Reshaping a nanobody against a bacterial nucleotidyltransferase domain protein

The starting design was a 115-residue nanobody that sat against a bacterial nucleotidyltransferase domain-containing protein, making most of its contacts through its CDR2 loop. Every structure and binding verdict here comes from computation rather than measurement.

Target: MGSLDQATLSADERTVLERFVDTLHLRLGDELDAVWLFGSRARGERVTALSDVDVLVIAKDATWSGSTRIHEALHDVAHEVALSKVAWAFSVHVHDSSWIDQRRAIESFFVAEVDRDHIDLTPA

Starting nanobody: QVQLQESGGGLVQPGGSLRLSCAASGSISRILAMGWYRQPPGKQREWVATINKQGYPFYADSVKGRFAISRDNAKNTVYLQMNDLKPEDTAVYYCNAGQRGYSSWGQGTQVTVSS

The predicted pose of the binder on its target:
Amino acid sequence: MGSLDQATLSADERTVLERFVDTLHLRLGDELDAVWLFGSRARGERVTALSDVDVLVIAKDATWSGSTRIHEALHDVAHEVALSKVAWAFSVHVHDSSWIDQRRAIESFFVAEVDRDHIDLTPA
Amino acid sequence: QVQLQESGGGLVQPGGSLRLSCAASGSISRILAMGWYRQPPGKQREWVATINKQGYPFYADSVKGRFAISRDNAKNTVYLQMNDLKPEDTAVYYCNAGQRGYSSWGQGTQVTVSS
């Protein structure tokens, strides 16, 4: 399992990401199952103009309402440190564990990529 | 380059409603977020609402529960539904499209809430 030292994140992106994870832990507690950085940034690839910071959040409430609260946490932390524009480049994916298990069972491309490449940010 | 055209402003009584529209054209594939700002008379421009690239909305505290931002991806258009309007909502409303390191602004549309 990699660490954020291996990821191609700017200092501002790292600040937003770390605060986001801390805030998810605080607000969701046991409802938060995992937070993973994945995609090109987790692989350490060069940042392009279209390269997003891809984050998978596995949470017990992955409904629209639950997902909205998770996206609000990202917005809130970025706003607090005047980095809202940095957060715009984040792509946050919210699913529950049953959705993930279902996609593994059918060998979806999305889950195969995440399982191969992610950096586990889940709070201990 | 992104071009933005607002419409839907006007004069409305307190408690009334308006729906603003913002049509985006040009290099729209690079837009990361769209939103609305407003400039009340004699005050600085202030943030109102944003919709991110994944469709999740965010609001300033002063408009939560009264305003709703939405997007029609087929039309590249963002809407601001404004309900229960108050005199304090009187302002020029500007559409904004955020790109990496850059923002595009519309020309603005006047909203006046007066009895």
């Amino acid at each position: 399992m990699g660490s954020l030292d291996q990821a191609t994140l700017s200092a501002d992106e790292r600040t937003v990401l770390e605060r986001f994870v801390d805030t998810l832990h605080l607000r969701l507690g046991d409802e938060l199952d995992a937070v993973w950085l994945f995609g090109s940034r987790a692989r350490g690839e060069r940042v392009t103009a279209l390269s997003d910071v891809d984050v998978l959040v596995i949470a017990k409430d992955a409904t629209w309402s639950g997902s909205t609260r998770i996206h609000e946490a990202l917005h809130d932390v970025a706003h607090e440190v005047a980095l809202s524009k940095v957060a715009w480049a984040f792509s946050v994916h919210v699913h529950d564990s049953s959705w993930i298990d279902q996609r593994r069972a059918i060998e979806s491309f999305f889950v195969a990529e995440v399982d191969r490449d992610h950096i586990d940010l889940t709070p201990a | 380059q992104v071009q933005l055209q607002e419409s839907g402003g006007g004069l409305v009584q307190p408690g009334g409603s308006l729906r603003l529209s913002c049509a985006a054209s040009g290099s729209i594939s690079r837009i990361l977020a769209m939103g609305w700002y407003r400039q009340p008379p004699g005050k600085q421009r202030e943030w109102v609402a944003t919709i991110n690239k994944q469709g999740y909305p965010f609001y300033a505290d002063s408009v939560k529960g009264r305003f709703a931002i939405s997007r029609d991806n087929a039309k590249n258009t963002v809407y601001l539904q404004m309900n229960d309007l108050k005199p304090e909502d009187t302002a020029v409303y500007y559409c904004n499209a955020g790109q990496r390191g850059y923002s595009s602004w519309g020309q603005g549309t006047q909203v006046t809430v007066s009895s």

Residues are numbered sequentially along each chain, without an antibody numbering scheme. In CDR2, Tyr56 and Phe58 lay along the target's helical surface from Trp64 to His75, and Asn52 hydrogen-bonded to its His71. Gln54 reached the target strand at Ser91 and Val92, while Lys53 formed a salt bridge with the target's Asp52. CDR1 set Leu32 and Ala33 against the target's Trp88. From CDR3, Arg100 hydrogen-bonded to the target backbone at Ala49 and Ser51, close to the like-charged target Arg41.

Each round applied a few swaps to the reference, the best design so far, and was judged against it. Swaps were carried forward only when the variant came out ahead.

Round 1 combined Y56F and F58Y in CDR2 with Y102E in CDR3, and the modelled interface improved. Phe56 kept the tyrosine's packing on the target's Trp64, Ser67, Thr68 and His71, suggesting that the hydroxyl was dispensable there. Phe58 had only packed against the helix, whereas Tyr58 hydrogen-bonded to the target's His75 and Trp88. The binder's Asn52 also gained a bond to His75, though framework Trp47 lost contact with it. Position 102 had no steady partner before or after. The new hydrogen bonds may explain the gain, but no swap was isolated, and all three entered the reference.

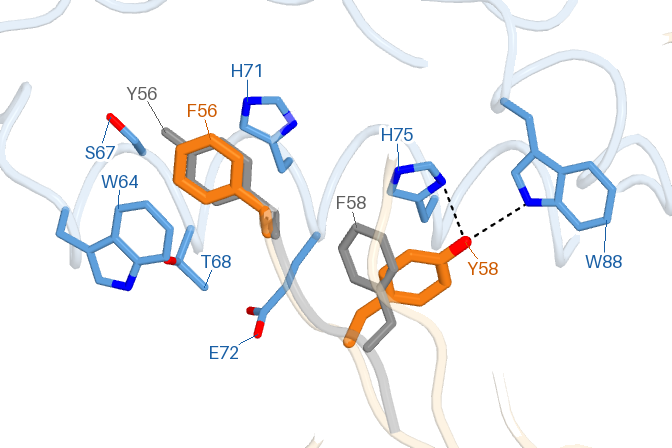
Y56F and F58Y near the target's Trp64, His71, His75 and Trp88, with old side chains gray, new ones orange and target residues blue. Each close-up shows one of several predicted models, with close polar atoms joined by dashes; a bond that most other predictions lack is treated as absent in the text.

Round 2 tried F56Q and Y58R, and the modelled interface deteriorated sharply. No reliable pose emerged, so there were no new contacts to read. Both rings on the target's helix had become flexible polar chains, which probably could not cover that surface as well.

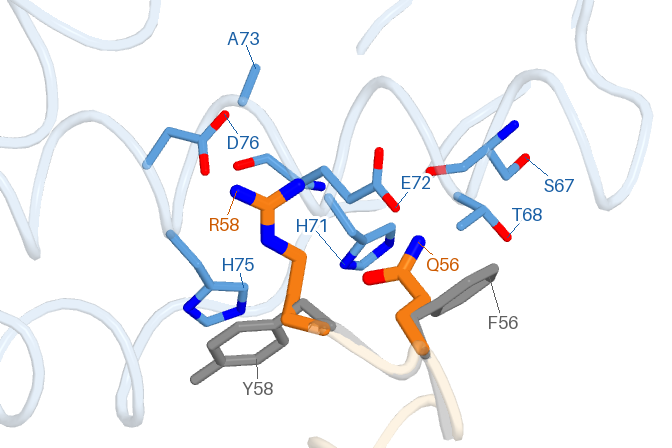
F56Q and Y58R, with the variant laid onto the earlier pose, beside the target's Thr68, His71, Glu72 and His75.

With G98T and S103D in round 3, the modelled interaction got stronger. Both CDR3 positions had only grazed the target. Now Thr98 packed against the target's Lys85 and Asp103 formed a salt bridge with it, plausibly giving the loop another anchor. In CDR2, Thr50 and Asn52 gained packing on the target's Trp88, and Tyr58 traded its earlier hydrogen bonds for one to the target's Asp76. The pair joined the reference.

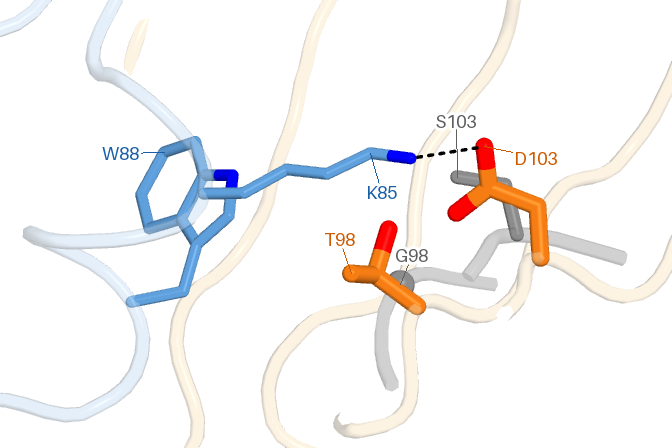
G98T and S103D beside the target's Lys85 and Trp88.

Round 4 brought R30L and A33W in CDR1 and G55M in CDR2. The modelled interaction became much weaker, with no dependable placement. Arg30 had rested on the target's Leu50, and Gly55 had brushed its Trp64. Ala33 already touched the target's Trp88, so a tryptophan may not have fitted there.

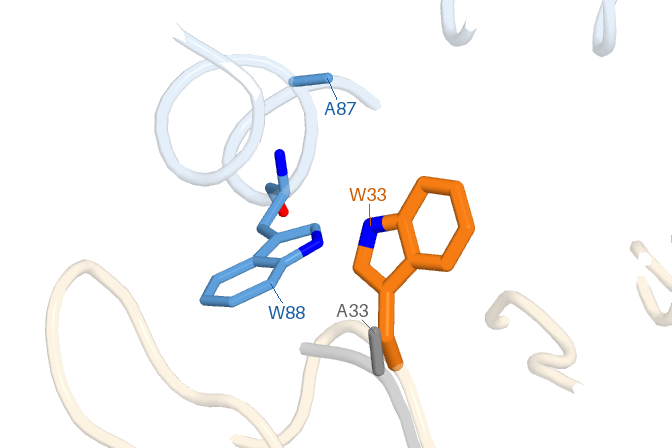
A33W next to the target's Ala87 and Trp88.

G55P, Y58F and R100S, in round 5, made the modelled interface far worse and left the pose uncertain. The swaps removed the hydroxyl of Tyr58, which had bonded to the target's Asp76, and the arginine that reached its Ala49 loop. Proline may also have strained CDR2. Phe58 had been compatible with the starting pose, so it seemed an unlikely sole cause.

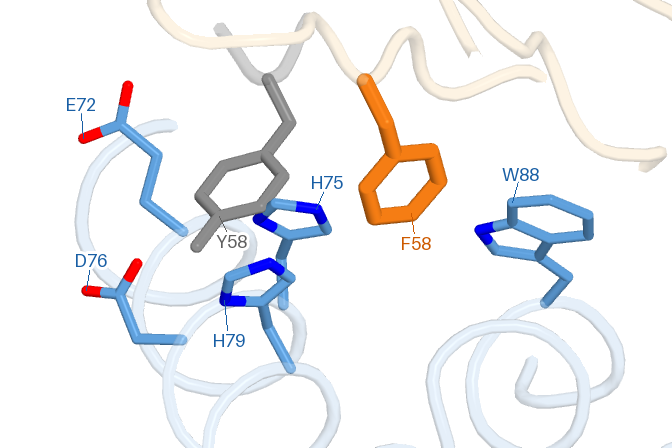
Y58F among the target's His75, Asp76 and Trp88.

Round 6 introduced K53H and F56H, and the modelled interaction weakened greatly. The nanobody found no convincing position. Lys53 had paired with the target's Asp52 and bonded to the backbone of its Trp88 and Phe90, a job that shorter, mostly neutral histidine would struggle with. His56 kept a ring, but a smaller, more polar one.

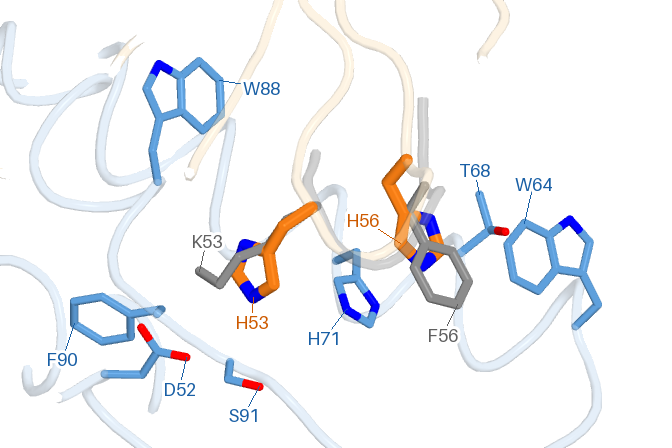
K53H and F56H with the target's Asp52, Trp64, His71, Trp88 and Phe90.

In round 7, Y58M, T98K and D103Y caused a steep deterioration of the modelled interface, and no pose could be trusted. Methionine lacked the ring and hydroxyl of Tyr58. Meanwhile, the CDR3 swaps removed the acid paired with the target's Lys85 and introduced a lysine nearby, perhaps turning attraction into repulsion.

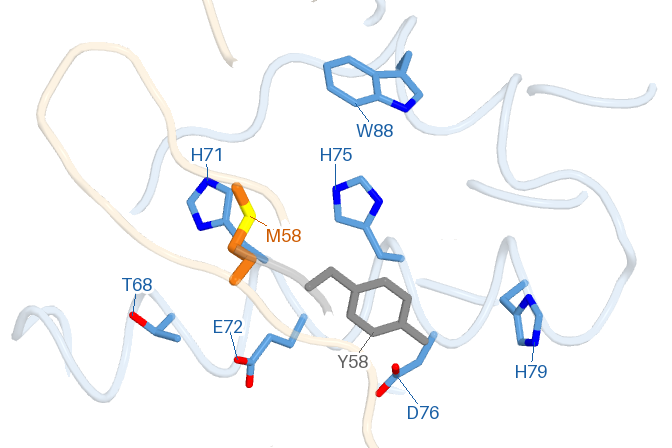
Y58M near the target's His71, His75 and Asp76.

Round 8 paired Q54N with Y58E, for a much weaker modelled interaction. The binder's position was unresolved. Asparagine kept the amide of Gln54 but might have been too short to reach the target's Val92 backbone. Glu58 would have brought negative charge close to the target's Glu72 and Asp76.

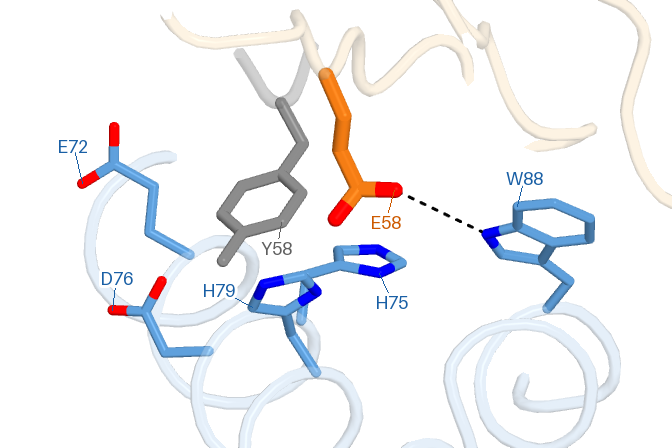
Y58E beside the target's Glu72, His75 and Asp76.

The modelled interface deteriorated badly under round 9's R30K, K53M and Y58L, which yielded no credible pose. Lys30 preserved its predecessor's charge. Methionine, however, could not reproduce the Lys53 salt bridge, nor leucine the Tyr58 hydrogen bond, so the loss of polar partners for the target's Asp52 and Asp76 was a likely factor.

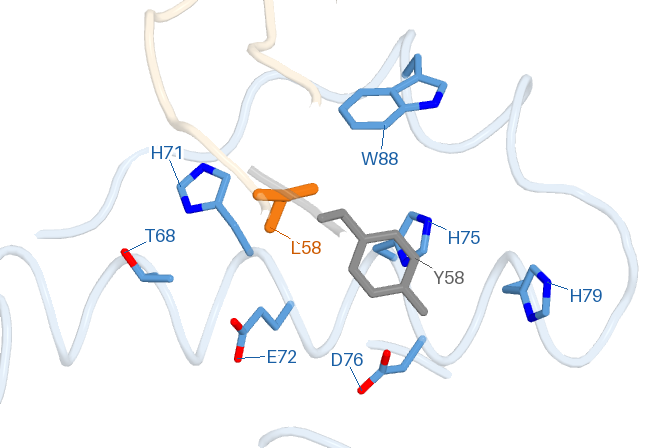
Y58L near the target's His75, Asp76 and Trp88.

Round 10 tested L32E, F56Y and T98V, and the modelled interaction was far weaker. The nanobody adopted a different pose, in which Glu32 and Tyr56 had no lasting contacts and Val98 touched the target's Arg103 instead of Lys85. Charging a position that had packed on the target's Trp88 and Ala89 may have contributed, but the contacts did not explain the move. Tyr56 had sat on the helix in the starting design.

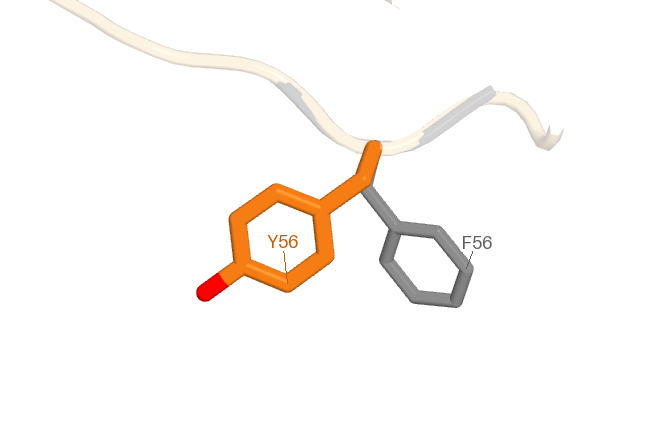
F56Y, with the old binder laid onto the new pose and no target residue close enough to draw.

A33V and Y58H followed in round 11, and the modelled interface deteriorated severely. No clear docking arrangement remained. Branched valine may have crowded the target's Trp88, while histidine probably lacked tyrosine's reach toward the target's Asp76.

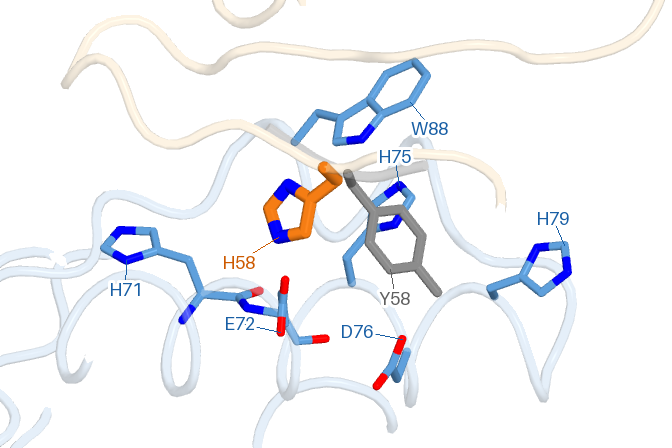
Y58H beside the target's His75, Asp76 and Trp88.

Round 12 made A33S, F56H and R100P. The modelled interaction weakened drastically, without a settled pose. Ser33 and His56 added polarity where the binder had packed on the target's Trp88 and Trp64, respectively. Proline could not replace the hydrogen bonds of Arg100 and may have reshaped CDR3.

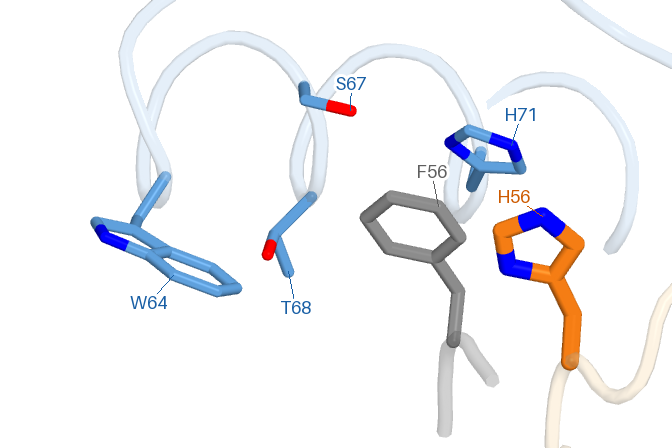
F56H near the target's Trp64, Ser67, Thr68 and His71.

For round 13 the swaps were A33I, Q54N and T98I, which left the modelled interface much poorer and the placement unreliable. They enlarged side chains facing the target's Trp88 and Lys85 and shortened the one reaching its Val92. Both crowding and lost reach were possible causes.

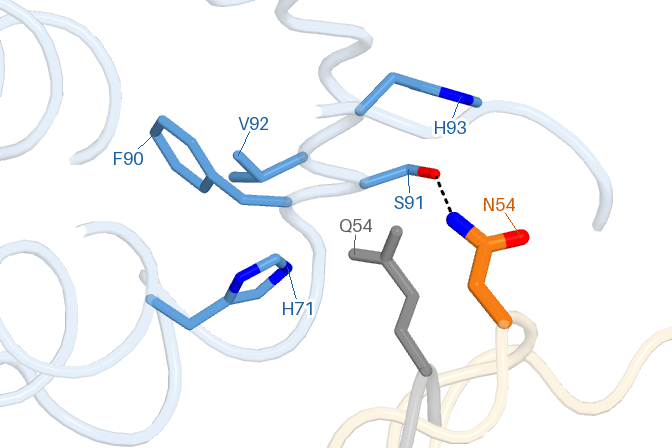
Q54N beside the target's His71, Ser91 and Val92.

Round 14 changed CDR2 with T50E and Q54L, and the modelled interaction got far weaker. No pose stood out. Glu50 put a charge where threonine had packed on the target's Trp88. Leu54 could offer packing, but had no side-chain amide to bond with the target's Val92 backbone.

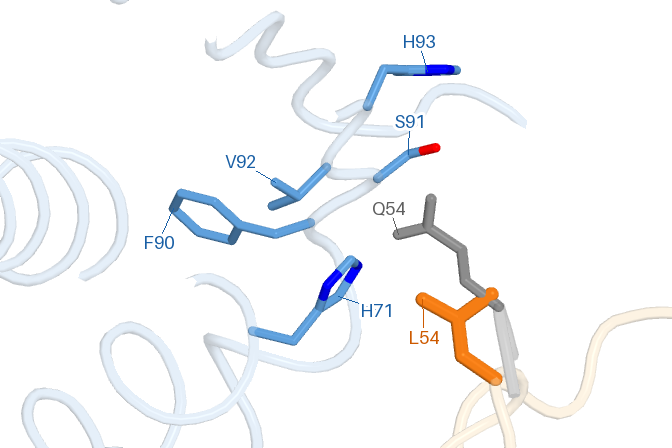
Q54L beside the target's His71, Ser91 and Val92.

With Q54W and R100W in round 15, the modelled interface deteriorated markedly. The nanobody shifted to another pose, where neither tryptophan held a consistent contact. Both original residues had hydrogen-bonded to target backbone, at Val92 and at Ala49 and Ser51, and bulky rings were probably poor substitutes for their slender polar chains.

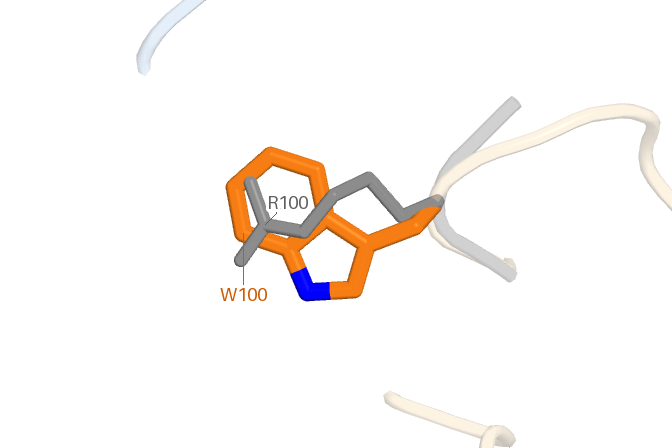
R100W, with the old binder laid onto the new pose and no target residue near enough to show.

Round 16 combined L32E, Y58W and D103E, and the modelled interaction got weaker. Trp58 kept a hydrogen bond to the target's Asp76 and spread onto its Glu72, His79 and Trp88. But Glu32 lost leucine's contact with the target's Ala89, and Glu103 touched Lys85 without a salt bridge. The binder's Thr98 also lost Lys85, and Arg100 lost its bond to the target's Ser51. These losses apparently outweighed the broader packing.

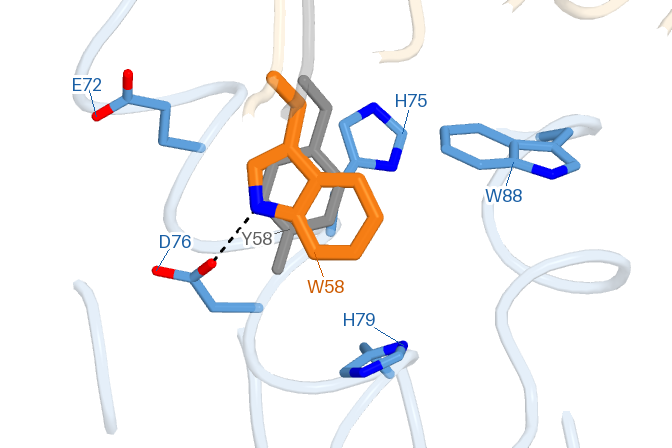
Y58W among the target's Glu72, His75, Asp76, His79 and Trp88.

G55Y and Y58H, in round 17, produced a large deterioration in the modelled interface. The pose was indeterminate. Tyr55 added bulk near the target's Trp64 and removed glycine's backbone freedom, while His58 again offered a shorter ring toward the target's Asp76. Either could have unsettled CDR2.

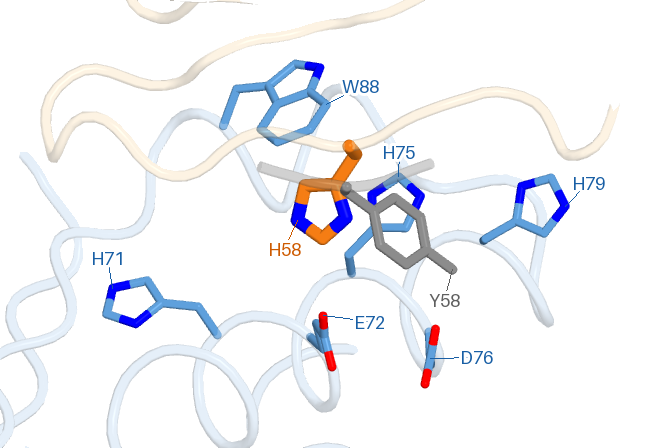
Y58H near the target's His71, His75 and Asp76.

Round 18 applied L32N, T50D and Y58E, and the modelled interaction became a great deal weaker, with no believable pose. Asn32 and Asp50 made the patch facing the target's Trp88 more polar, and Glu58 risked repulsion from its Glu72 and Asp76.

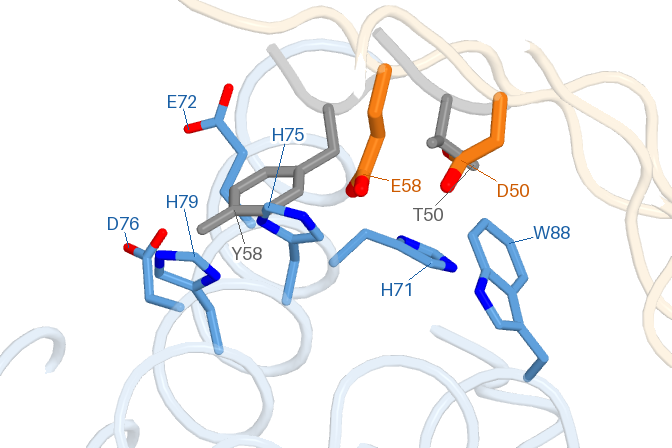
T50D and Y58E near the target's Glu72, Asp76 and Trp88.

The best design was the round 3 reference, carrying Y56F, F58Y, G98T, Y102E and S103D. Its modelled interface was far better than the starting one, though the prediction was only moderately confident.

Final nanobody: QVQLQESGGGLVQPGGSLRLSCAASGSISRILAMGWYRQPPGKQREWVATINKQGFPYYADSVKGRFAISRDNAKNTVYLQMNDLKPEDTAVYYCNATQRGEDSWGQGTQVTVSS

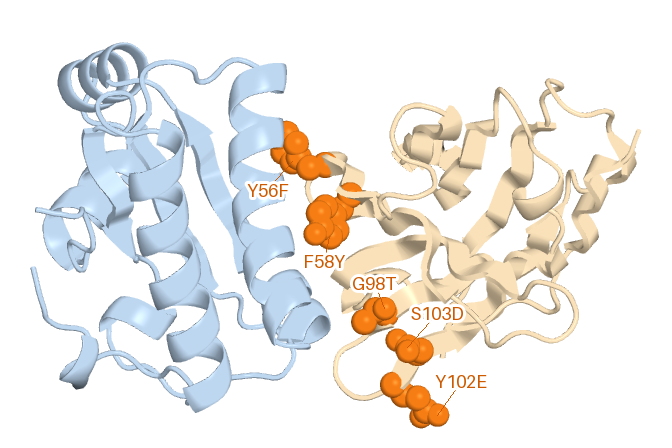
The whole final complex, with the target pale blue, the binder pale orange and side chains that differ from the start as orange spheres.

Because swaps always came in groups, the lessons about individual positions are inferences. The predictions favor a binder whose CDR2 lays aromatic rings along the target's helix: phenylalanine at 56 against Trp64 through His71, and tyrosine at 58 bonding to Asp76. They also favor Asn52 for the target's His71 and His75, Lys53 for its Asp52, and Gln54 for its Val92 backbone. Around the target's Trp88, the preferred binder residues are the uncharged Leu32, Ala33 and Thr50. In CDR3, Thr98 and Asp103 suit the target's Lys85, while Arg100 holds the Ala49 loop despite nearby Arg41.

The models argue against losing the six-membered rings at binder positions 56 and 58, replacing Gly55, or crowding or charging the patch facing Trp88. They likewise disfavor acid near the target's Asp76, positive charge near its Lys85, and giving up the long polar side chains at binder positions 53, 54 and 100.